# Nanobody variants against an Actinomycetes carrier domain

The target was a carrier domain-containing protein from Actinomycetes, possibly just one domain of it.

Target sequence: MSPAELEEILTRVVHPDDPHRRVLLPDEQLDTPLDDLDVDSLSRAEMVAVLGDTYRIDISDEQAAALDTPRAVLEFVSAHATPGGPWA

Starting nanobody, numbered sequentially along the chain: QLQLVESGGGLVQAGGSLRLSCTASGSAYLMGWFRQGPGKEREFVASIFVKTGITYYVDSVKGRFTISRDNAKNTLYLQMNSLKSEDTAVYYCAASLEFLGTEPTHWGKGTRVTVSS

Modelled complex:
């Protein structure tokens, strides 16, 4: 998963009614808490559902709670989306 | 240049435990362990993302092995419990200096683990 793919997912869950308004993830935002990027608890839950469906991952509640920054999301998908892990 | 030095290998009876260490001379995005058993190809064991602590394990070691890091010591650990003869291998520390890269960029020299019955 790339930062651009995550931007697309977050844009859809945060701005579902405005396709021209976007969530941007420059490198300096990768460690910013999702709450500070206007991703509220409902949007975060929708993001988790989209990630699980898109990448065929069973995301536990404990794992979902740890997905609190864009970096954590990107690294989690890298670790779990490919059989054999991030180095497969 | 990043250097990775493994230690903690040895002879252990089946059902026993062993902890491997890997001291790194610098920073990496992703660190982990591979192993190569006699007559086999090197295989992935476990990984940890350095900043977030997100881990991944191969199915055959889940629930038995735990990967962790001590950030202050720049040291990677592999706690191996309930060891089986199939776990006999040379264990290699690995690291990637590439954010979200798909392969290790650096390797240690390995430490030997022998599990006897």
């Amino acid at each position: 998963m790339s930062p651009a793919e995550l931007e697309e997912i977050l844009t859809r869950v945060v701005h579902p009614d405005d396709p021209h308004r976007r969530v941007l993830l420059p490198d300096e935002q990768l460690d910013t808490p999702l709450d500070d990027l206007d991703v509220d608890s409902l949007s975060r839950a929708e993001m988790v559902a989209v990630l699980g469906d898109t990448y065929r991952i069973d995301i536990s509640d404990e794992q979902a709670a740890a997905l609190d920054t864009p970096r954590a999301v990107l690294e989690f998908v890298s670790a779990h989306a490919t059989p054999g892990g991030p180095w497969a | 240049q990043l250097q990775l030095v493994e230690s903690g290998g040895g002879l252990v009876q089946a059902g026993g435990s062993l902890r491997l260490s890997c001291t790194a001379s610098g920073s990496a995005y992703l660190m982990g362990w591979f192993r190569q058993g006699p007559g086999k190809e090197r295989e992935f064991v476990a990984s940890i993302f350095v900043k977030t602590g997100i881990t991944y394990y191969v199915d055959s070691v889940k629930g038995r092995f735990t990967i962790s890091r001590d950030n202050a010591k720049n040291t990677l650990y592999l706690q191996m419990n309930s060891l089986k003869s199939e776990d006999t291998a040379v264990y290699y520390c690995a690291a990637s200096l590439e954010f979200l890269g798909t392969e290790p960029t650096h390797w240690g020299k390995g430490t030997r683990v022998t599990v006897s019955s």

All structures and outcomes here were computed predictions, not laboratory measurements.

## CDR2 and the target helix

The first mutant, T52Q in CDR2, scored below the starting design. The threonine had rested against target R71 and A72 and hydrogen-bonded to E75, whereas the mutant could not be placed reliably. Glutamine is also polar, but was probably too long for this spot on the helix.

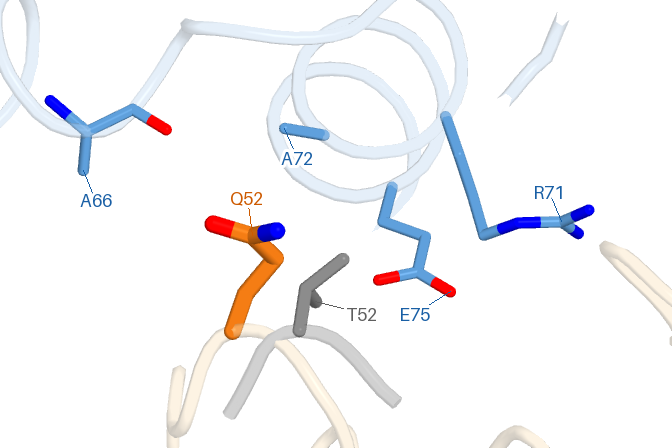
T52Q, with the old side chain in gray, the new one in orange, and target A66, R71, A72 and E75 in blue. Here and below, any dashes link polar atoms that lie close in one sampled model; the discussion ignores those that don't recur across predictions.

The predicted effect of F49K was negative. The phenylalanine had lain against target E75 and P86, and with lysine the binding arrangement became uncertain. Any attraction to E75 apparently could not replace the ring's broad surface.

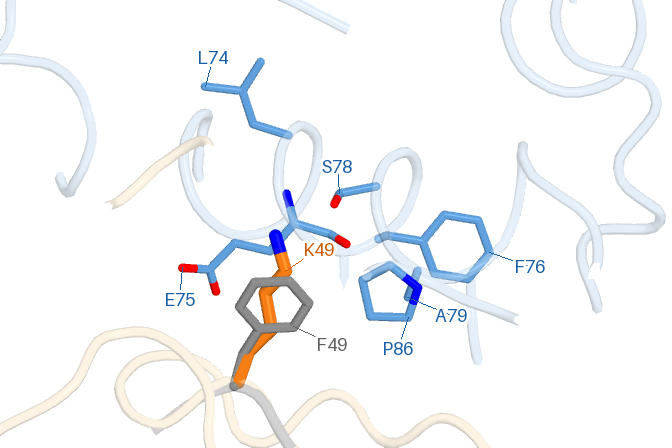
F49K laid onto the earlier design's pose, near target E75, S78, A79 and P86.

## The margins of CDR3 and CDR2

L97V, in CDR3, was predicted to boost binding and was carried forward. Neither side chain kept a steady contact with the target. A like-charge approach between binder K51 and target R71 disappeared, though the contacts did not establish that as the cause.

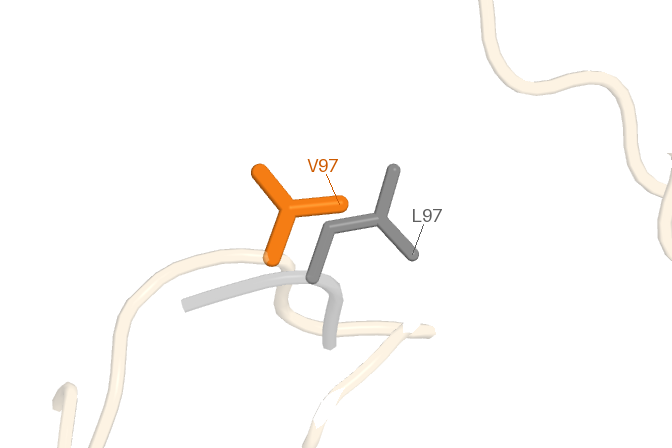
L97V, with no target residue close enough to draw.

With T55Y, in CDR2, the modelled interface improved, making L97V/T55Y the best design so far. Both side chains only grazed target H80. Binder K51 gained packing against target D31 but again approached R71, and binder F49 lost touch with target P86. These mixed changes left the gain unexplained.

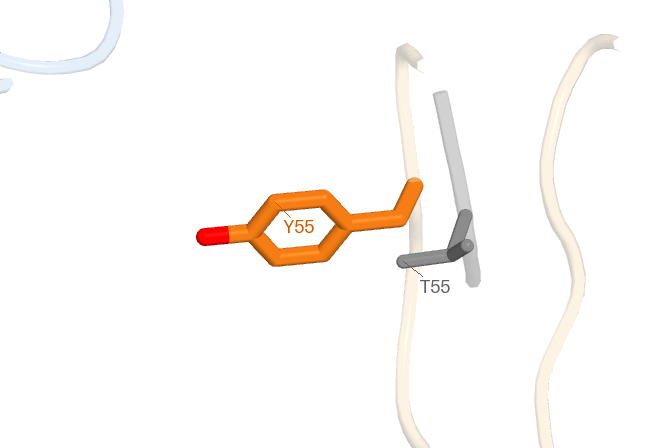
T55Y, with no target residue near enough to show.

## Along the helix to the C-terminal loop

I54Y was expected to be a weaker binder than the best design so far. Isoleucine had contacted target E75 and F76, and tyrosine reached A72 and H80 as well. Binder S47 and F49 also gained contacts, but binder K51, T52 and Y56 lost packing against target D31, R71 and A79, respectively. The bulkier ring may have unseated its neighbors.

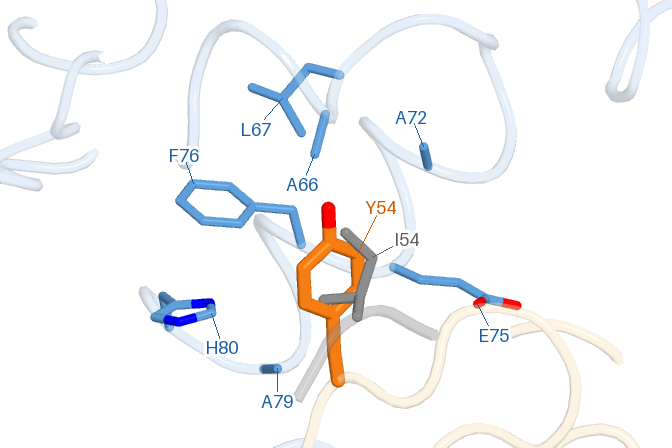
I54Y among target A72, E75, F76 and H80.

T52M scored far below the best design so far. Threonine's fit against target R71 and A72 and its hydrogen bond to E75 gave way to a complex with no dependable arrangement. Methionine is long, like glutamine, and also cannot donate a side-chain hydrogen bond, which suggested that both size and polarity mattered.

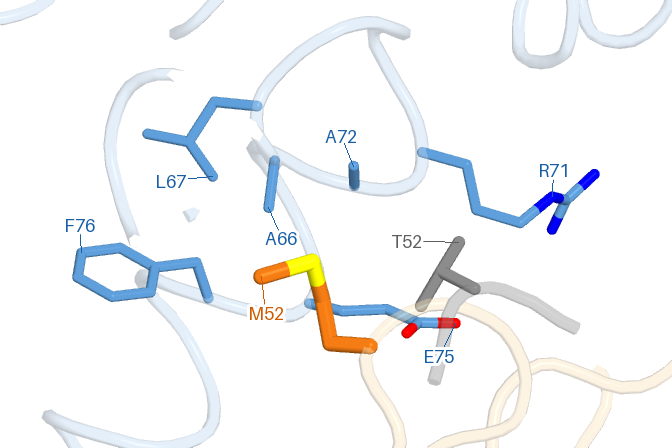
T52M beside target R71, A72, E75 and F76.

S47M, at the foot of CDR2, was predicted to diminish binding. Serine had only brushed target P86, while methionine pressed against P86 and W87, and binder G101 gained a backbone hydrogen bond to that tryptophan. However, binder L30 lost target P86, binder S96 lost target W87, and binder F99 lost target L30. Filling this space seemed to disturb the fit elsewhere.

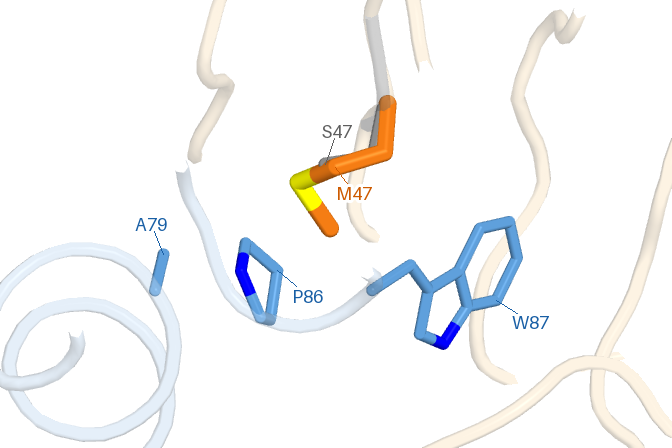
S47M with target A79, P86 and W87.

The modelled interface deteriorated sharply with Y56R, just past CDR2. Tyrosine had spanned the end of the target helix and the following loop, covering A79, H80, G84, G85 and P86 and hydrogen-bonding to the G84 backbone. Arginine bonded to the backbones of A79 and G85 but kept packing only with A79. Binder F44, S47 and F49 gained contacts, which apparently could not make up for the flat ring.

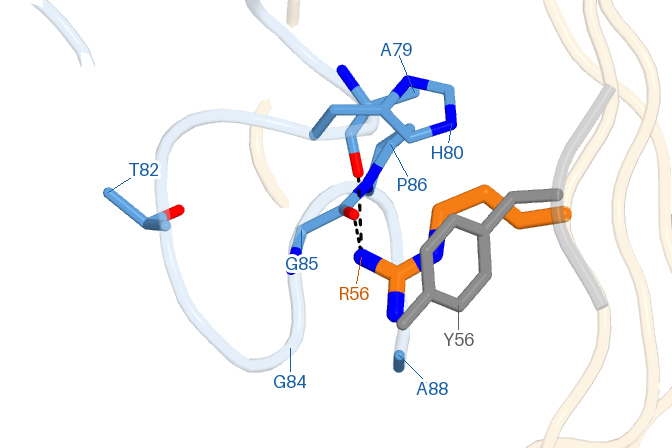
Y56R with target A79, H80, G84, G85 and P86.

## Around the rim and the helix face

T102Y, in CDR3, had a strongly negative predicted effect. Old and new side chains alike only skimmed target P86 and W87, so the contacts did not account for the drop.

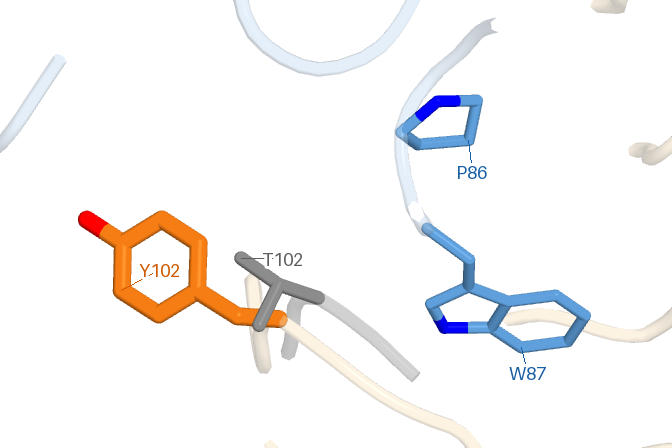
T102Y near target P86 and W87.

Y55E was expected to be a much weaker binder. Tyrosine's glancing contact with target H80 vanished. Binder K51 lost packing with target D31, and binder K51 and T52 eased away from target R71, while binder F44, S47 and F49 gained contacts with the target's tail. Given that tyrosine also outranked threonine, this position may have influenced how CDR2 sat.

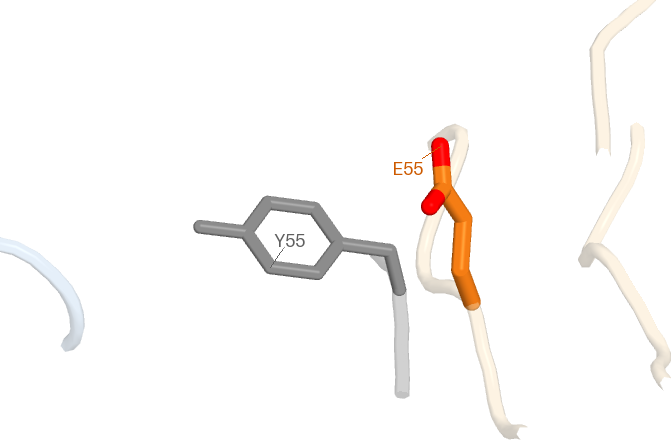
Y55E, with no target residue within drawing range.

F49Y left predicted binding essentially unchanged, so phenylalanine stayed. Tyrosine preserved the contact with target E75 and added a hydrogen bond to S78. The ring seemed to be what counted, perhaps because a new hydrogen bond often just replaces one to water.

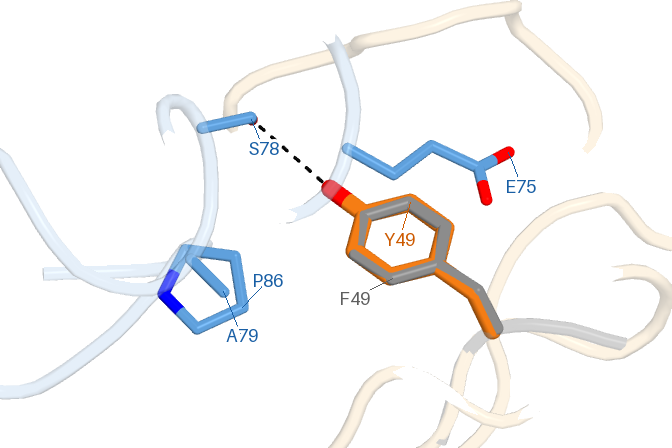
F49Y beside target E75, S78, A79 and P86.

Swapping in glutamate with F99E was predicted to diminish binding greatly. This CDR3 phenylalanine had nestled against target L30 and L74, whereas glutamate found no lasting partner. Packing of binder K51 against target D31, and of binder L100 against target E75, also disappeared. A charged group was probably a poor match for the greasy leucine patch.

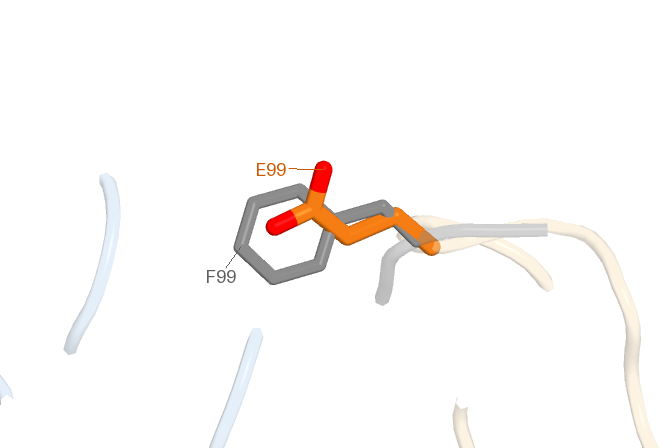
F99E, with the old binder laid onto the new pose and no target residue close enough to draw.

## Around target W87

The CDR1 swap L30Q scored above the best design so far and was kept alongside L97V/T55Y. The binder's leucine had touched target P86 and W87. Glutamine retained only W87, which binder S47 now contacted too. An amide may have suited a partly exposed position while still lying against the indole ring.

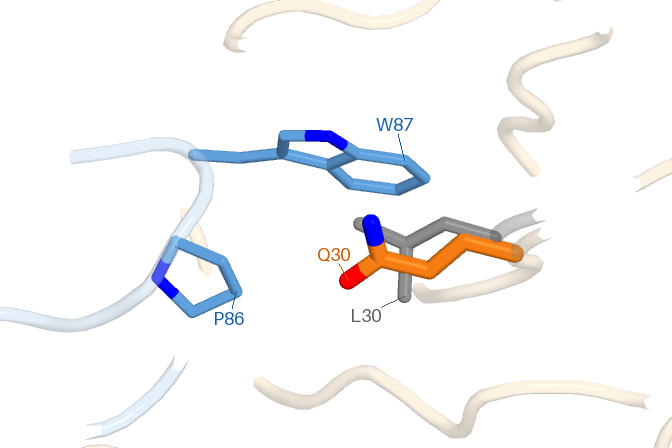
Binder L30Q with target P86 and W87.

For E103F, in CDR3, the predicted effect was about neutral, and the swap was not kept. Both residues made only fleeting contact with target W87, so the added ring apparently had little to grip.

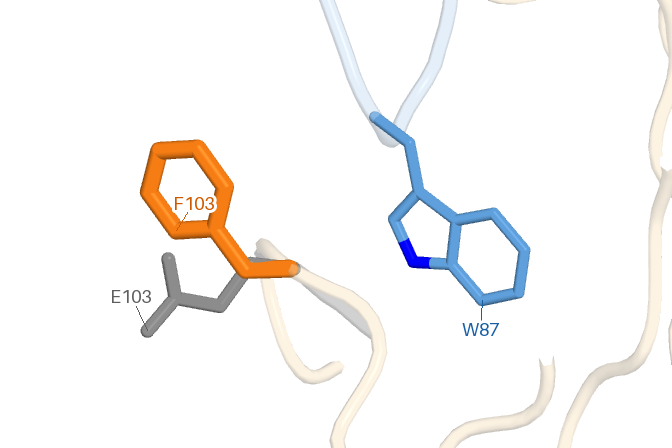
E103F near target W87.

## The far end of the helix

F49N scored far below the best design so far. Phenylalanine had leaned on target E75, and the asparagine mutant could not be positioned with any certainty. Together with the lysine and tyrosine results, this pointed to a need for an aromatic ring.

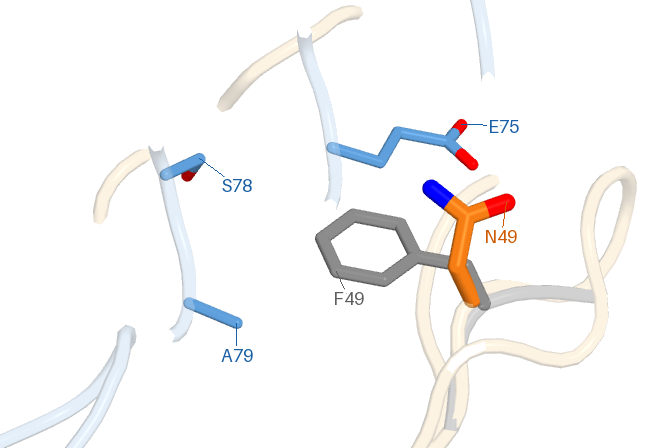
F49N laid onto the earlier design's pose, near target E75, S78 and A79.

With Y56L, the modelled interface deteriorated. Leucine held target A79 but gave up H80, G84, G85 and P86, and binder F44 lost target P86. Like arginine, it seemed unable to cover the junction of helix and loop as tyrosine had.

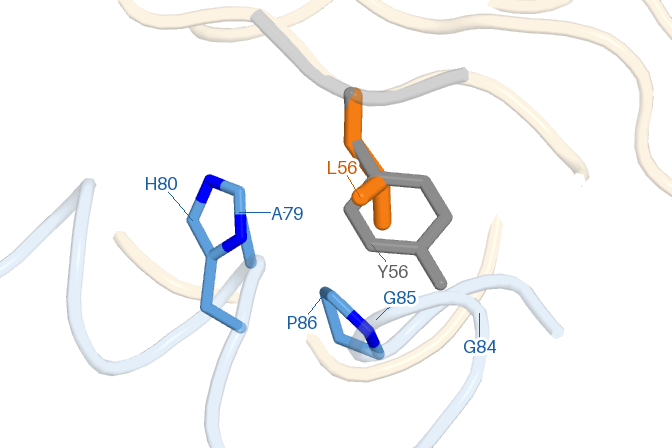
Y56L with target A79, H80, G84, G85 and P86.

## The whole interface

The best design overall was L30Q/T55Y/L97V. It scored far above the start, and its interface was predicted with confidence.

Final sequence: QLQLVESGGGLVQAGGSLRLSCTASGSAYQMGWFRQGPGKEREFVASIFVKTGIYYYVDSVKGRFTISRDNAKNTLYLQMNSLKSEDTAVYYCAASVEFLGTEPTHWGKGTRVTVSS

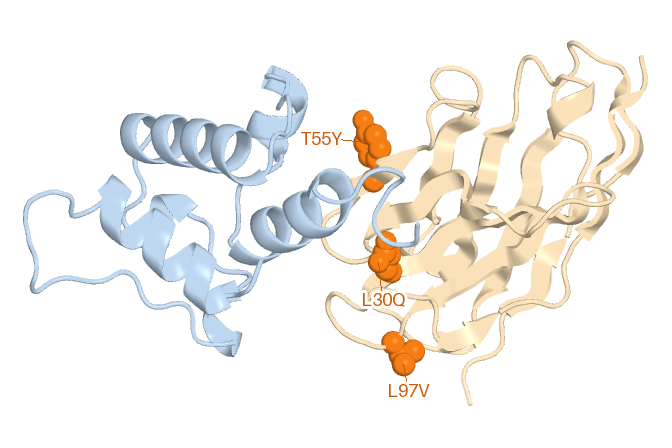
The final complex, with the target in pale blue, the binder in pale orange and the side chains of L30Q/T55Y/L97V as orange spheres.

The predictions favored a binder that covered both the target's R71–H80 helix and its C-terminal loop. Along the helix, they preferred an aromatic ring at binder position 49, a small hydrogen-bonding threonine at 52, a compact isoleucine at 54 and tyrosine at 56. Hydrophobic binder F99 and L100 covered target L30 and L74, while binder K51 formed a salt bridge with target D31. Target W87 was surrounded by binder Q30, F34, F44, S47, S96 and P104. Tyrosine at binder 55 and valine at 97 were also favored, despite little or no direct contact.

The swaps to avoid, by these predictions, were larger side chains at binder positions 47, 52, 54 and 102, loss of the ring at 49 or 56, and glutamate at 55 or 99.